Researcher: The target is a sulfurtransferase from Gemmatimonadaceae: MPLDHRSAADVAALLATATPPVVIDVREQWEYDIAHLEGSVLIPLSTLPTRVDALDPTRTYALLCHHGMRSEMAGNWMAQHGFAQLINIDGGIDAWSVEVDPSLARY

The starting nanobody, numbered sequentially along its chain, is: QLQLVESGGGLVQAGGSMRLSCAASGFSTKQPMGWHRQAPGKQRELVAKIYARYYNYDDSVKGRFTISRDNTKNTVYLQMNSLKVEDTAVYYCAATRTVNAEPMWYWGQGTQVTVSS

Co-folded model of the target and the binder:
């Protein structure tokens, strides 16, 4: 299944629905400590292969990084490993701070 | 201490109004927050959900119920107007917290809403 690409605003709207995606943040811990989405799951990209078996492959995931490139890499990898419902958040948390929640610290 | 405390329930006549409140401790109301309800013998169902400027309502309550929040009081509200007997249920405030890379739902104790004809 191909990776779905959606804007931060579109994904934020999905978070208000009855069946929201689970947000996976593939940034590093230090980035997460500066700012993160409440309720997101931190899985740094380098640890994804060792942690993916703990994820339910039937769930919809929205992948988040700083600007959208690391999360796209994670999403393409997960699609090859049994995950069928994957969304890349275009522009990452930086776009989220502009489009959805201006209280998030930028870096 | 993580806690969600609902209040404001009670008995109301059909056509009436009621406002529920949910005080959150240890949860930020900036995360997705919701109200669910469970009628006798039925599964718990989502009533309303809010995140940022986005909100969603079950079709059965659309136009009658309004979810809102006050982040300075860390409180979520459900304004219920034009109440019907079928709205009778226990109403729960809900939030998510991540534990071991798994989102876990947290629920308050619930508040009973009873709509009499």
């Amino acid at each position: 299944m191909p990776l779905d690409h959606r804007s931060a605003a579109d994904v934020a709207a999905l978070l208000a629905t009855a069946t929201p995606p689970v947000v996976i943040d593939v940034r590093e811990q230090w980035e997460y400590d500066i700012a993160h989405l409440e309720g997101s799951v931190l899985i740094p990209l380098s640890t994804l292969p060792t942690r993916v078996d703990a994820l339910d492959p039937t769930r919809t995931y929205a992948l988040l990084c700083h600007h959208g490139m690391r999360s796209e890499m994670a999403g393409n990898w997960m699609a090859q490993h049994g995950f069928a419902q994957l969304i890349n958040i275009d522009g990452g948390i930086d776009a989220w701070s502009v489009e959805v929640d201006p209280s998030l610290a930028r870096y | 201490q993580l806690q969600l405390v609902e209040s404001g329930g009670g008995l109301v006549q059909a056509g009436g109004s009621m406002r529920l409140s949910c005080a959150a401790s240890g949860f930020s109301t900036k995360q997705p927050m919701g109200w669910h309800r469970q009628a006798p013998g039925k599964q718990r169902e989502l009533v309303a959900k809010i995140y940022a400027r986005y909100y969603n309502y079950d079709d059965s309550v659309k136009g009658r119920f309004t979810i809102s929040r006050d982040n300075t009081k860390n409180t979520v509200y459900l304004q219920m107007n034009s109440l019907k007997v079928e709205d009778t249920a226990v109403y729960y405030c809900a939030a998510t917290r991540t534990v071991n890379a798994e989102p876990m739902w947290y629920w308050g104790q619930g508040t009973q809403v009873t709509v009499s004809s």

Modeller: All structures and binding changes here are computed rather than measured, reflecting how a structure prediction model rates each variant's interface.

Researcher: What happens when the binder takes Arg53Ser in CDR2, with Thr98Asp and Ala101Ile in CDR3?

Modeller: The predicted effect is strongly negative. Originally, Arg53 and Thr98 hydrogen-bond to the backbone of target Glu99 and Gly39, respectively, while Ala101 only grazes the target. The variant has no reliable placement, and no single replacement can be blamed. The start remains the running best.

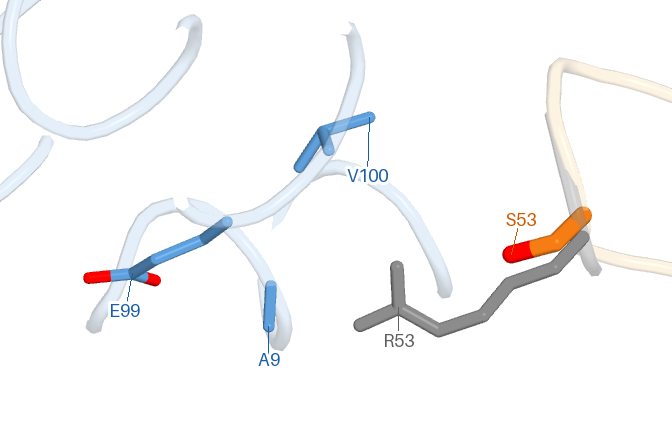
Arg53Ser is overlaid on the starting pose, with the old side chain gray, the new one orange, and target Ala9, Glu99 and Val100 blue. In every panel, a dashed line is a polar contact in that particular model; the text follows the consensus of the predictions, so the two can differ.

Researcher: What about Tyr54Thr alone, in CDR2?

Modeller: The modelled interaction gets much weaker. Tyr54 rests against target Ala12 and Ala13 and hydrogen-bonds to the backbone of Ala9 in the same helix. With threonine, no convincing complex forms. Alanines offer a low, nonpolar surface, which a broad ring probably covers better than a short, branched side chain.

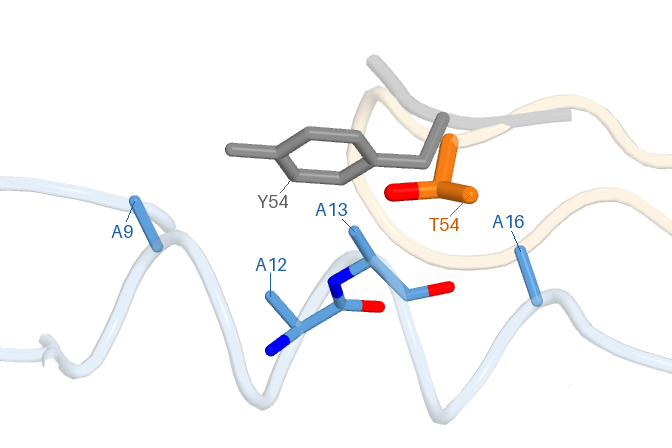
Tyr54Thr is overlaid on the starting pose beside target Ala9, Ala12, Ala13 and Ala16.

Researcher: How does Ala52Leu fare in the same loop?

Modeller: It is expected to help, and it joins the running best. Alanine brushes target Val100, while leucine also reaches Asp101, still lightly. Binder Lys30 gains a salt bridge to that aspartate, and Arg53 a hydrogen bond to that valine's backbone, although binder Tyr51 and Tyr54 lose their hydrogen bonds to target Trp96 and Ala9. The benefit may come from this rearrangement more than from leucine's own contacts.

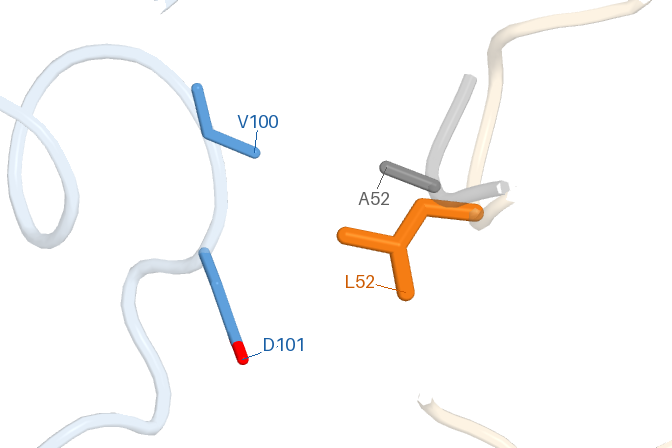
Ala52Leu is shown with target Val100 and Asp101.

Researcher: And Gln31Asn, in CDR1?

Modeller: The prediction is essentially unchanged, so glutamine stays. Gln31 lies against target Glu38, which the shorter asparagine scarcely reaches. That suggests close contact here contributes little.

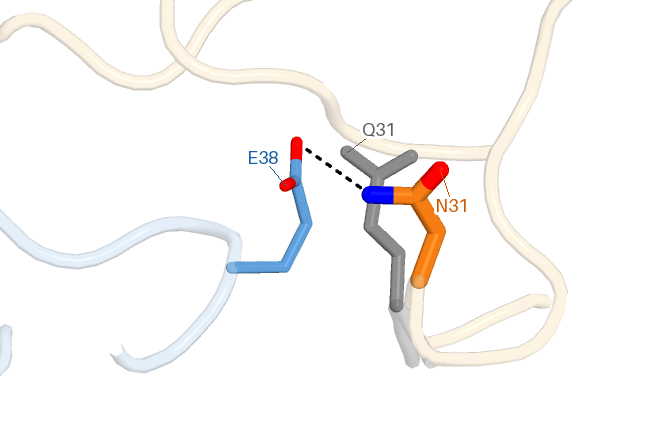
Gln31Asn appears beside target Glu38.

Researcher: What does Tyr51His do in CDR2?

Modeller: It has a large negative predicted effect and is set aside. Tyr51 nestles against target Ala12, Leu15 and Trp96, whereas the histidine variant cannot be placed with confidence. Histidine is smaller and more polar, so it plausibly suits this hydrophobic patch poorly.

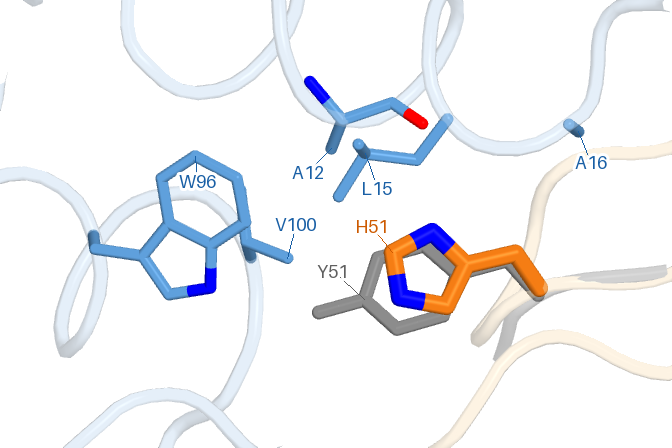
Tyr51His is overlaid on the earlier pose among target Ala12, Leu15, Ala16, Trp96 and Val100.

Researcher: Back in CDR1, what about Gln31Thr?

Modeller: The modelled interaction gets stronger, so the running best now carries Thr31 along with Leu52. Threonine only skims target Glu38, where glutamine sits closer. Asparagine loosens the same contact without any benefit, so the contacts do not explain this gain.

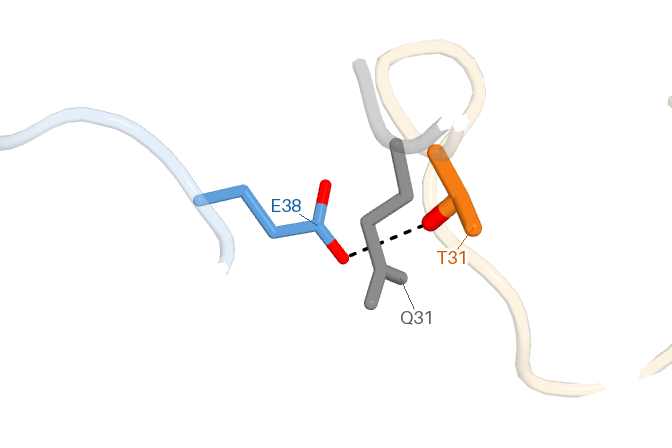
Gln31Thr is drawn next to target Glu38.

Researcher: How does Ser28Lys, also in CDR1, compare?

Modeller: It is expected to hurt, and serine stays. In the running best, Ser28 hydrogen-bonds to target Glu38. Lysine leans on that glutamate without forming the salt bridge their opposite charges might suggest. A long, flexible chain may be costly to accommodate here when it gains no charge pairing.

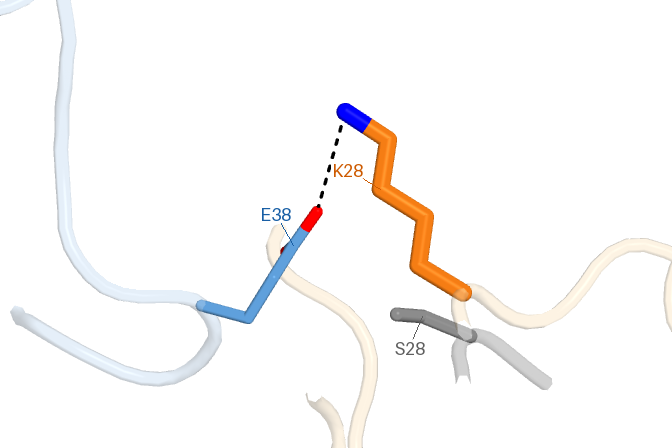
Ser28Lys is shown alongside target Glu38.

Researcher: Suppose Lys30Tyr, Tyr51Trp and Tyr54Ile come together.

Modeller: The modelled interaction becomes far weaker, and none is kept. Binder Lys30 normally forms a salt bridge with target Asp101 and a hydrogen bond with Ser103, while the tyrosines cover the target helix around Ala12. The variant removes that charge and reshapes both hydrophobic contacts, leaving no dependable pose. Their separate effects cannot be untangled.

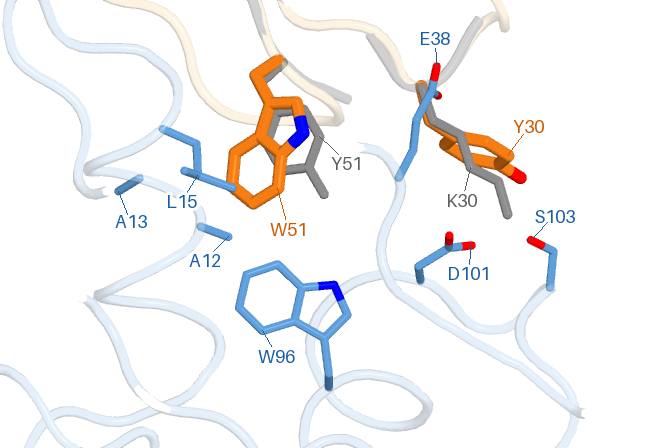
Tyr51Trp and Lys30Tyr are overlaid on the earlier pose near target Ala12, Leu15, Trp96, Asp101 and Ser103.

Researcher: What about Tyr51Phe by itself?

Modeller: The predicted effect is neutral, and the running best keeps tyrosine. Both rings sit against target Ala12, Leu15, Ala16 and Trp96. Taken with the histidine result, this suggests that the six-membered hydrophobic ring matters and the hydroxyl is dispensable.

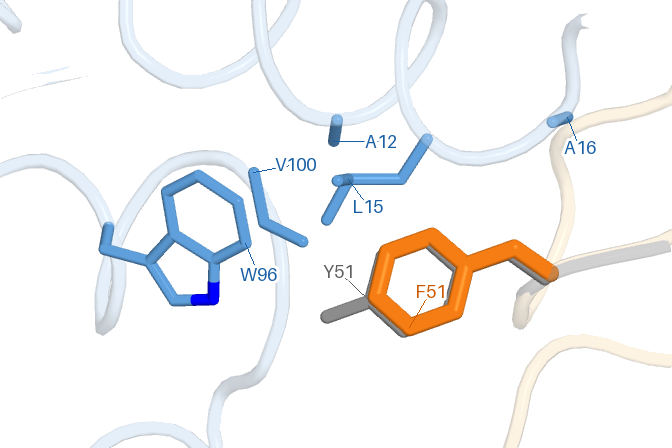
Tyr51Phe appears among target Ala12, Leu15, Ala16, Trp96 and Val100.

Researcher: And Ser28Asn?

Modeller: It makes little difference to the prediction and is not adopted. Asparagine stays against target Glu38 but loses serine's hydrogen bond, and binder Thr98 loses its packing against target Gly39. Since this is tolerated, the missing hydrogen bond alone probably does not explain lysine's penalty. Size or charge may matter more.

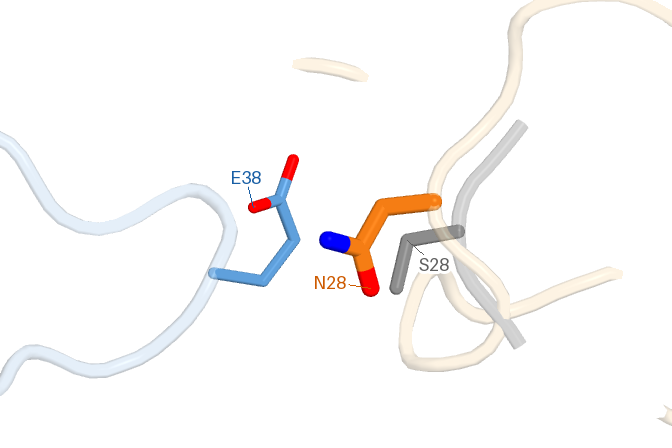
Ser28Asn is drawn with target Glu38.

Researcher: What comes of Tyr54Gln?

Modeller: It is expected to hurt substantially, so tyrosine remains. Glutamine still meets target Ala12 and Ala13, and binder Leu52 and Asn56 even gain packing against target Asp101 and Ala16, respectively. The contacts alone do not account for the drop. Presumably a flexible, polar amide is a poor substitute for a flat ring over alanine methyl groups.

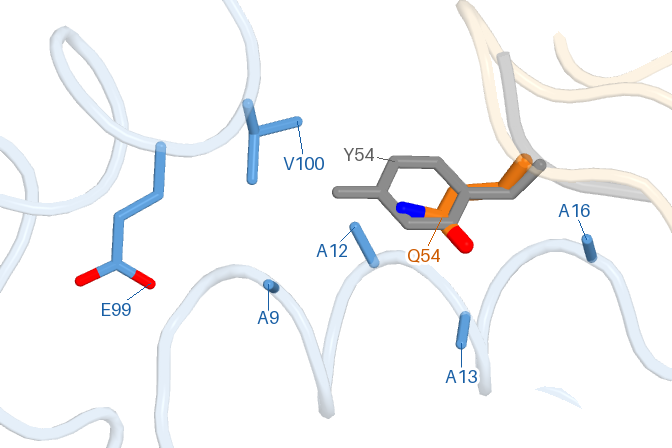
Tyr54Gln is shown with target Ala9, Ala12, Ala13, Ala16, Glu99 and Val100.

Researcher: How about combining Ser28Lys, Arg53Pro and Tyr55Asp?

Modeller: The predicted effect is sharply negative, and the running best stands. Beforehand, Ser28 hydrogen-bonds to target Glu38, Arg53 to the backbone of target Glu99 and Val100, and Tyr55 grazes target Ala16. Afterwards, no pose is trustworthy. Ser28Lys is already unfavorable alone, and proline cannot donate arginine's hydrogen bonds and may distort CDR2, but each replacement's share is unknown.

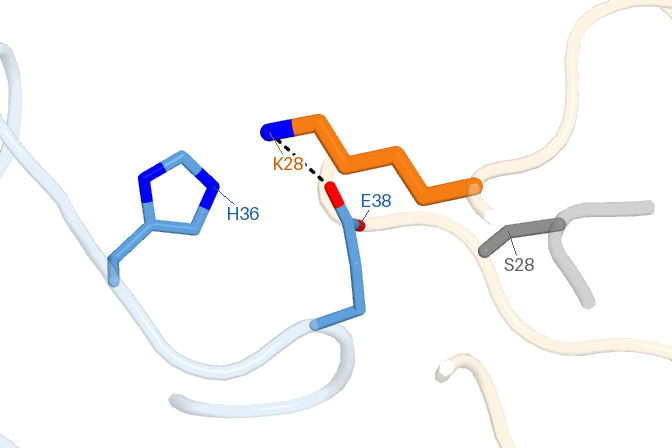
Ser28Lys appears near target His36 and Glu38.

Researcher: What does Tyr54Phe give?

Modeller: The modelled interaction holds about level, so tyrosine is retained. Phenylalanine keeps the contacts with target Ala12 and Ala13 and adds Ala9, while binder Lys30 settles against target Asp101. Given the threonine and glutamine results, the aromatic ring looks like the important feature.

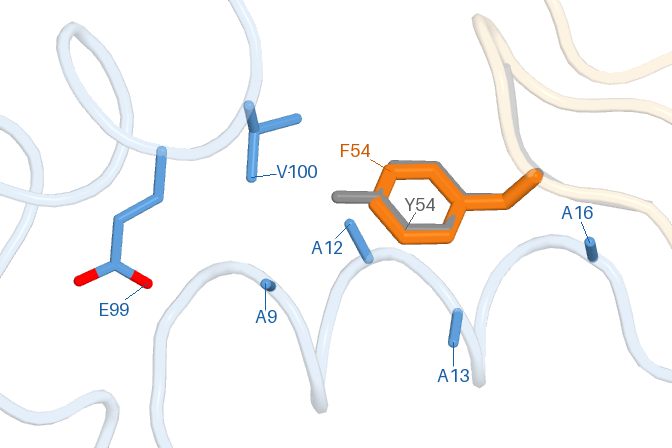
Tyr54Phe is drawn beside target Ala9, Ala12, Ala13, Ala16, Glu99 and Val100.

Researcher: And Leu52Val, Tyr54Asn and Tyr55Met together, all in CDR2?

Modeller: That combination is expected to hurt badly and is dropped. Valine retains leucine's light touch on target Val100 but not Asp101, asparagine still meets target Ala12 and Ala13, and methionine finds no lasting partner. Extra packing by binder Lys30 and Asn56 does not compensate. Losing the ring at 54 fits the earlier pattern, although this variant does not isolate it.

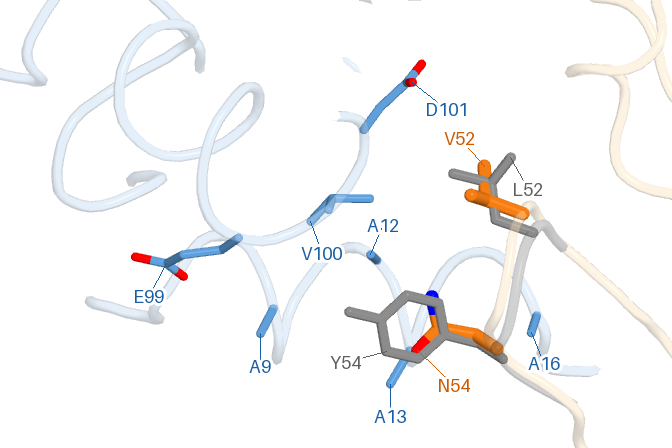
Tyr54Asn and Leu52Val are shown with target Ala12, Ala13, Val100 and Asp101.

Researcher: What happens with Lys30Asn in CDR1?

Modeller: The modelled interaction gets weaker, so lysine stays. Asparagine hydrogen-bonds to target Asp101 and Ser103 but cannot reproduce the salt bridge to the aspartate. Elsewhere, binder Tyr51 shifts its contacts from target Ala16 toward Trp96 and Val100, Arg53 loses its hydrogen bond to target Val100, and binder Glu102 loses its salt bridge to target Arg59. The positive charge at 30 may help hold the wider arrangement in place.

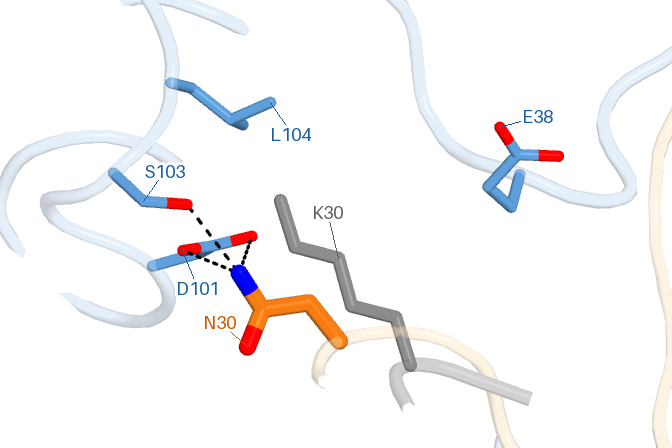
Lys30Asn appears with target Glu38, Asp101, Ser103 and Leu104.

Researcher: What about Tyr55Thr in CDR2, with Thr98Val and Trp105Asn in CDR3?

Modeller: The predicted effect is positive, and all three enter the running best. Position 55 still only brushes target Ala16, and 105 has no persistent target contact before or after. Valine, shaped like threonine but lacking its hydroxyl, stays against target Gly39 without the backbone hydrogen bond.

Binder Tyr54 and Asn56 gain packing against target Ala9 and Ala16, while binder Lys49 loses its hydrogen bond to the backbone of target Leu15, and Glu102 its salt bridge to target Arg59. A closer fit along the helix may outweigh those losses, but no replacement can be credited individually.

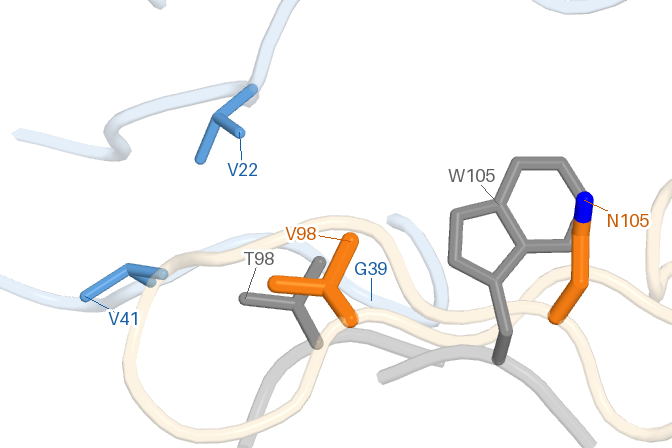
Thr98Val and Trp105Asn are drawn with target Val22, Gly39 and Val41.

Researcher: How does Tyr54Phe behave on this new background?

Modeller: Again the prediction hardly moves, and tyrosine stays. Either ring covers target Ala9, Ala12 and Ala13, though binder Arg53 loses its hydrogen bond to the backbone of target Val100. The hydroxyl appears optional on both backgrounds.

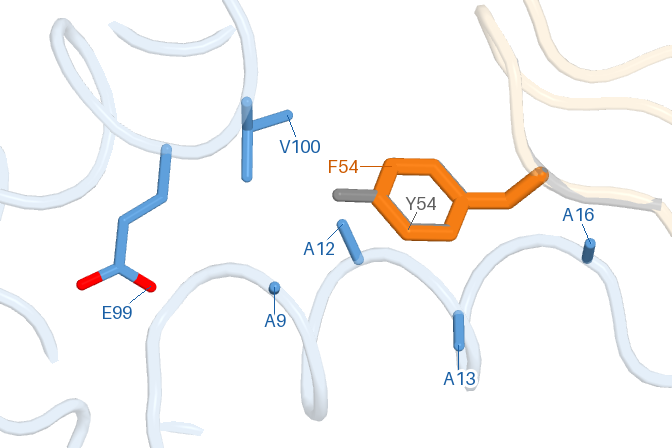
Tyr54Phe is shown among target Ala9, Ala12, Ala13, Ala16, Glu99 and Val100.

Researcher: And Asn56Ala, further along CDR2?

Modeller: It is expected neither to help nor to hurt, and is not carried forward. Asparagine rests on target Ala16, which alanine only just reaches, and binder Glu102 regains its salt bridge with target Arg59. These changes may offset each other, or both may be minor.

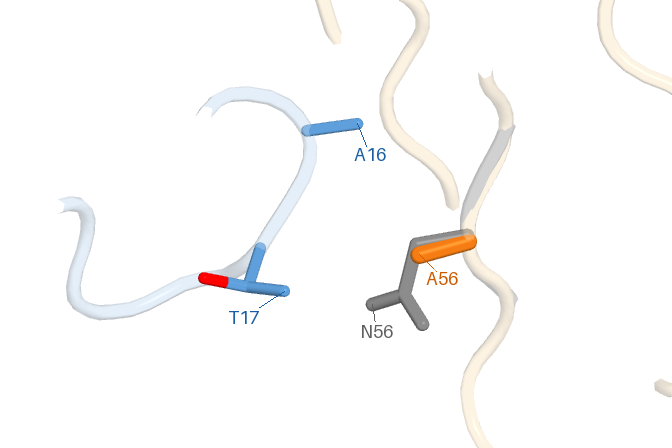
Asn56Ala appears beside target Ala16 and Thr17.

Researcher: What results from Tyr51Trp, Arg53Lys and Glu102Tyr?

Modeller: The modelled interaction gets much weaker, leaving the running best unchanged. There, Tyr51 covers the patch around target Leu15 and Trp96, Arg53 hydrogen-bonds to the backbone of target Glu99 and Val100, and Glu102 in CDR3 lies against target Arg59. The variant finds no credible placement. Tryptophan may be too bulky, and lysine lacks arginine's spread of hydrogen-bond donors, but none of these replacements appears alone.

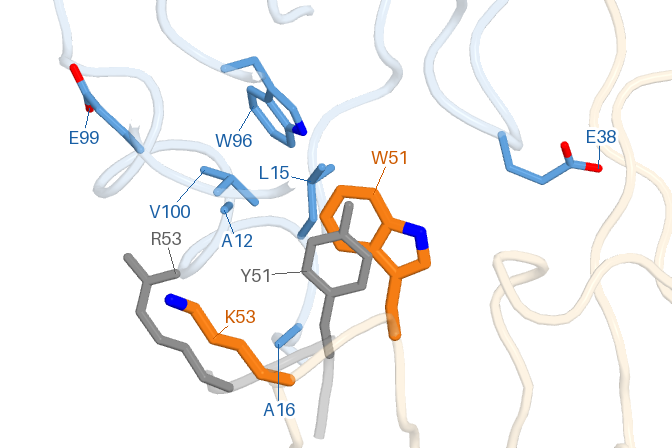
Tyr51Trp and Arg53Lys are overlaid on the earlier pose near target Ala12, Leu15, Trp96, Glu99 and Val100.

Researcher: Which design ranks highest overall?

Modeller: The one carrying Gln31Thr, Ala52Leu, Tyr55Thr, Thr98Val and Trp105Asn. Its modelled interaction is much stronger than the start's, and its interface is confidently predicted.

Its sequence is: QLQLVESGGGLVQAGGSMRLSCAASGFSTKTPMGWHRQAPGKQRELVAKIYLRYTNYDDSVKGRFTISRDNTKNTVYLQMNSLKVEDTAVYYCAATRVVNAEPMNYWGQGTQVTVSS

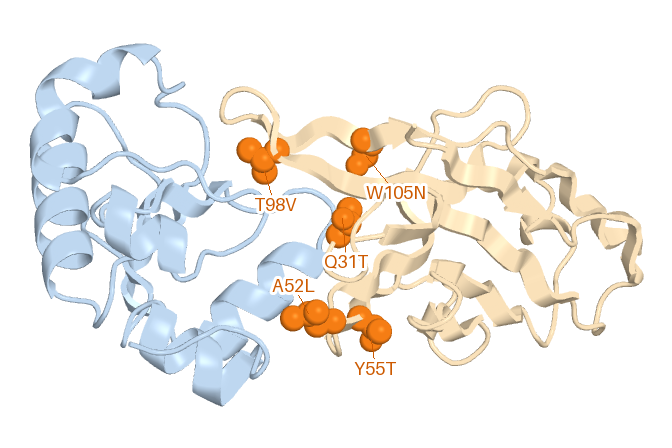
The whole final complex shows the target in pale blue and the binder in pale orange, with side chains that differ from the start as orange spheres.

Researcher: So what does this target want from a binder?

Modeller: The predictions most clearly favor tyrosine or phenylalanine at binder positions 51 and 54. The first covers target Ala12, Leu15, Ala16 and Trp96, and the second covers target Ala9, Ala12 and Ala13. They also favor lysine at 30, paired with target Asp101 and Ser103. Binder Arg53 supplies hydrogen bonds to the target backbone at Glu99 and Val100, though its importance is never isolated.

Around that core, the predictions prefer leucine at 52, threonine at 31, and a small, neutral polar residue at 28. Binder Thr55, Val98 and Asn105 are supported only as a set, and 56 tolerates alanine. Binder Leu46, Lys49 and Pro103 also contact the target but are never varied.

The predictions argue against histidine at 51, threonine or glutamine at 54, lysine at 28, and losing the charge at 30. Tryptophan at 51 is suspect too, though only from combined replacements.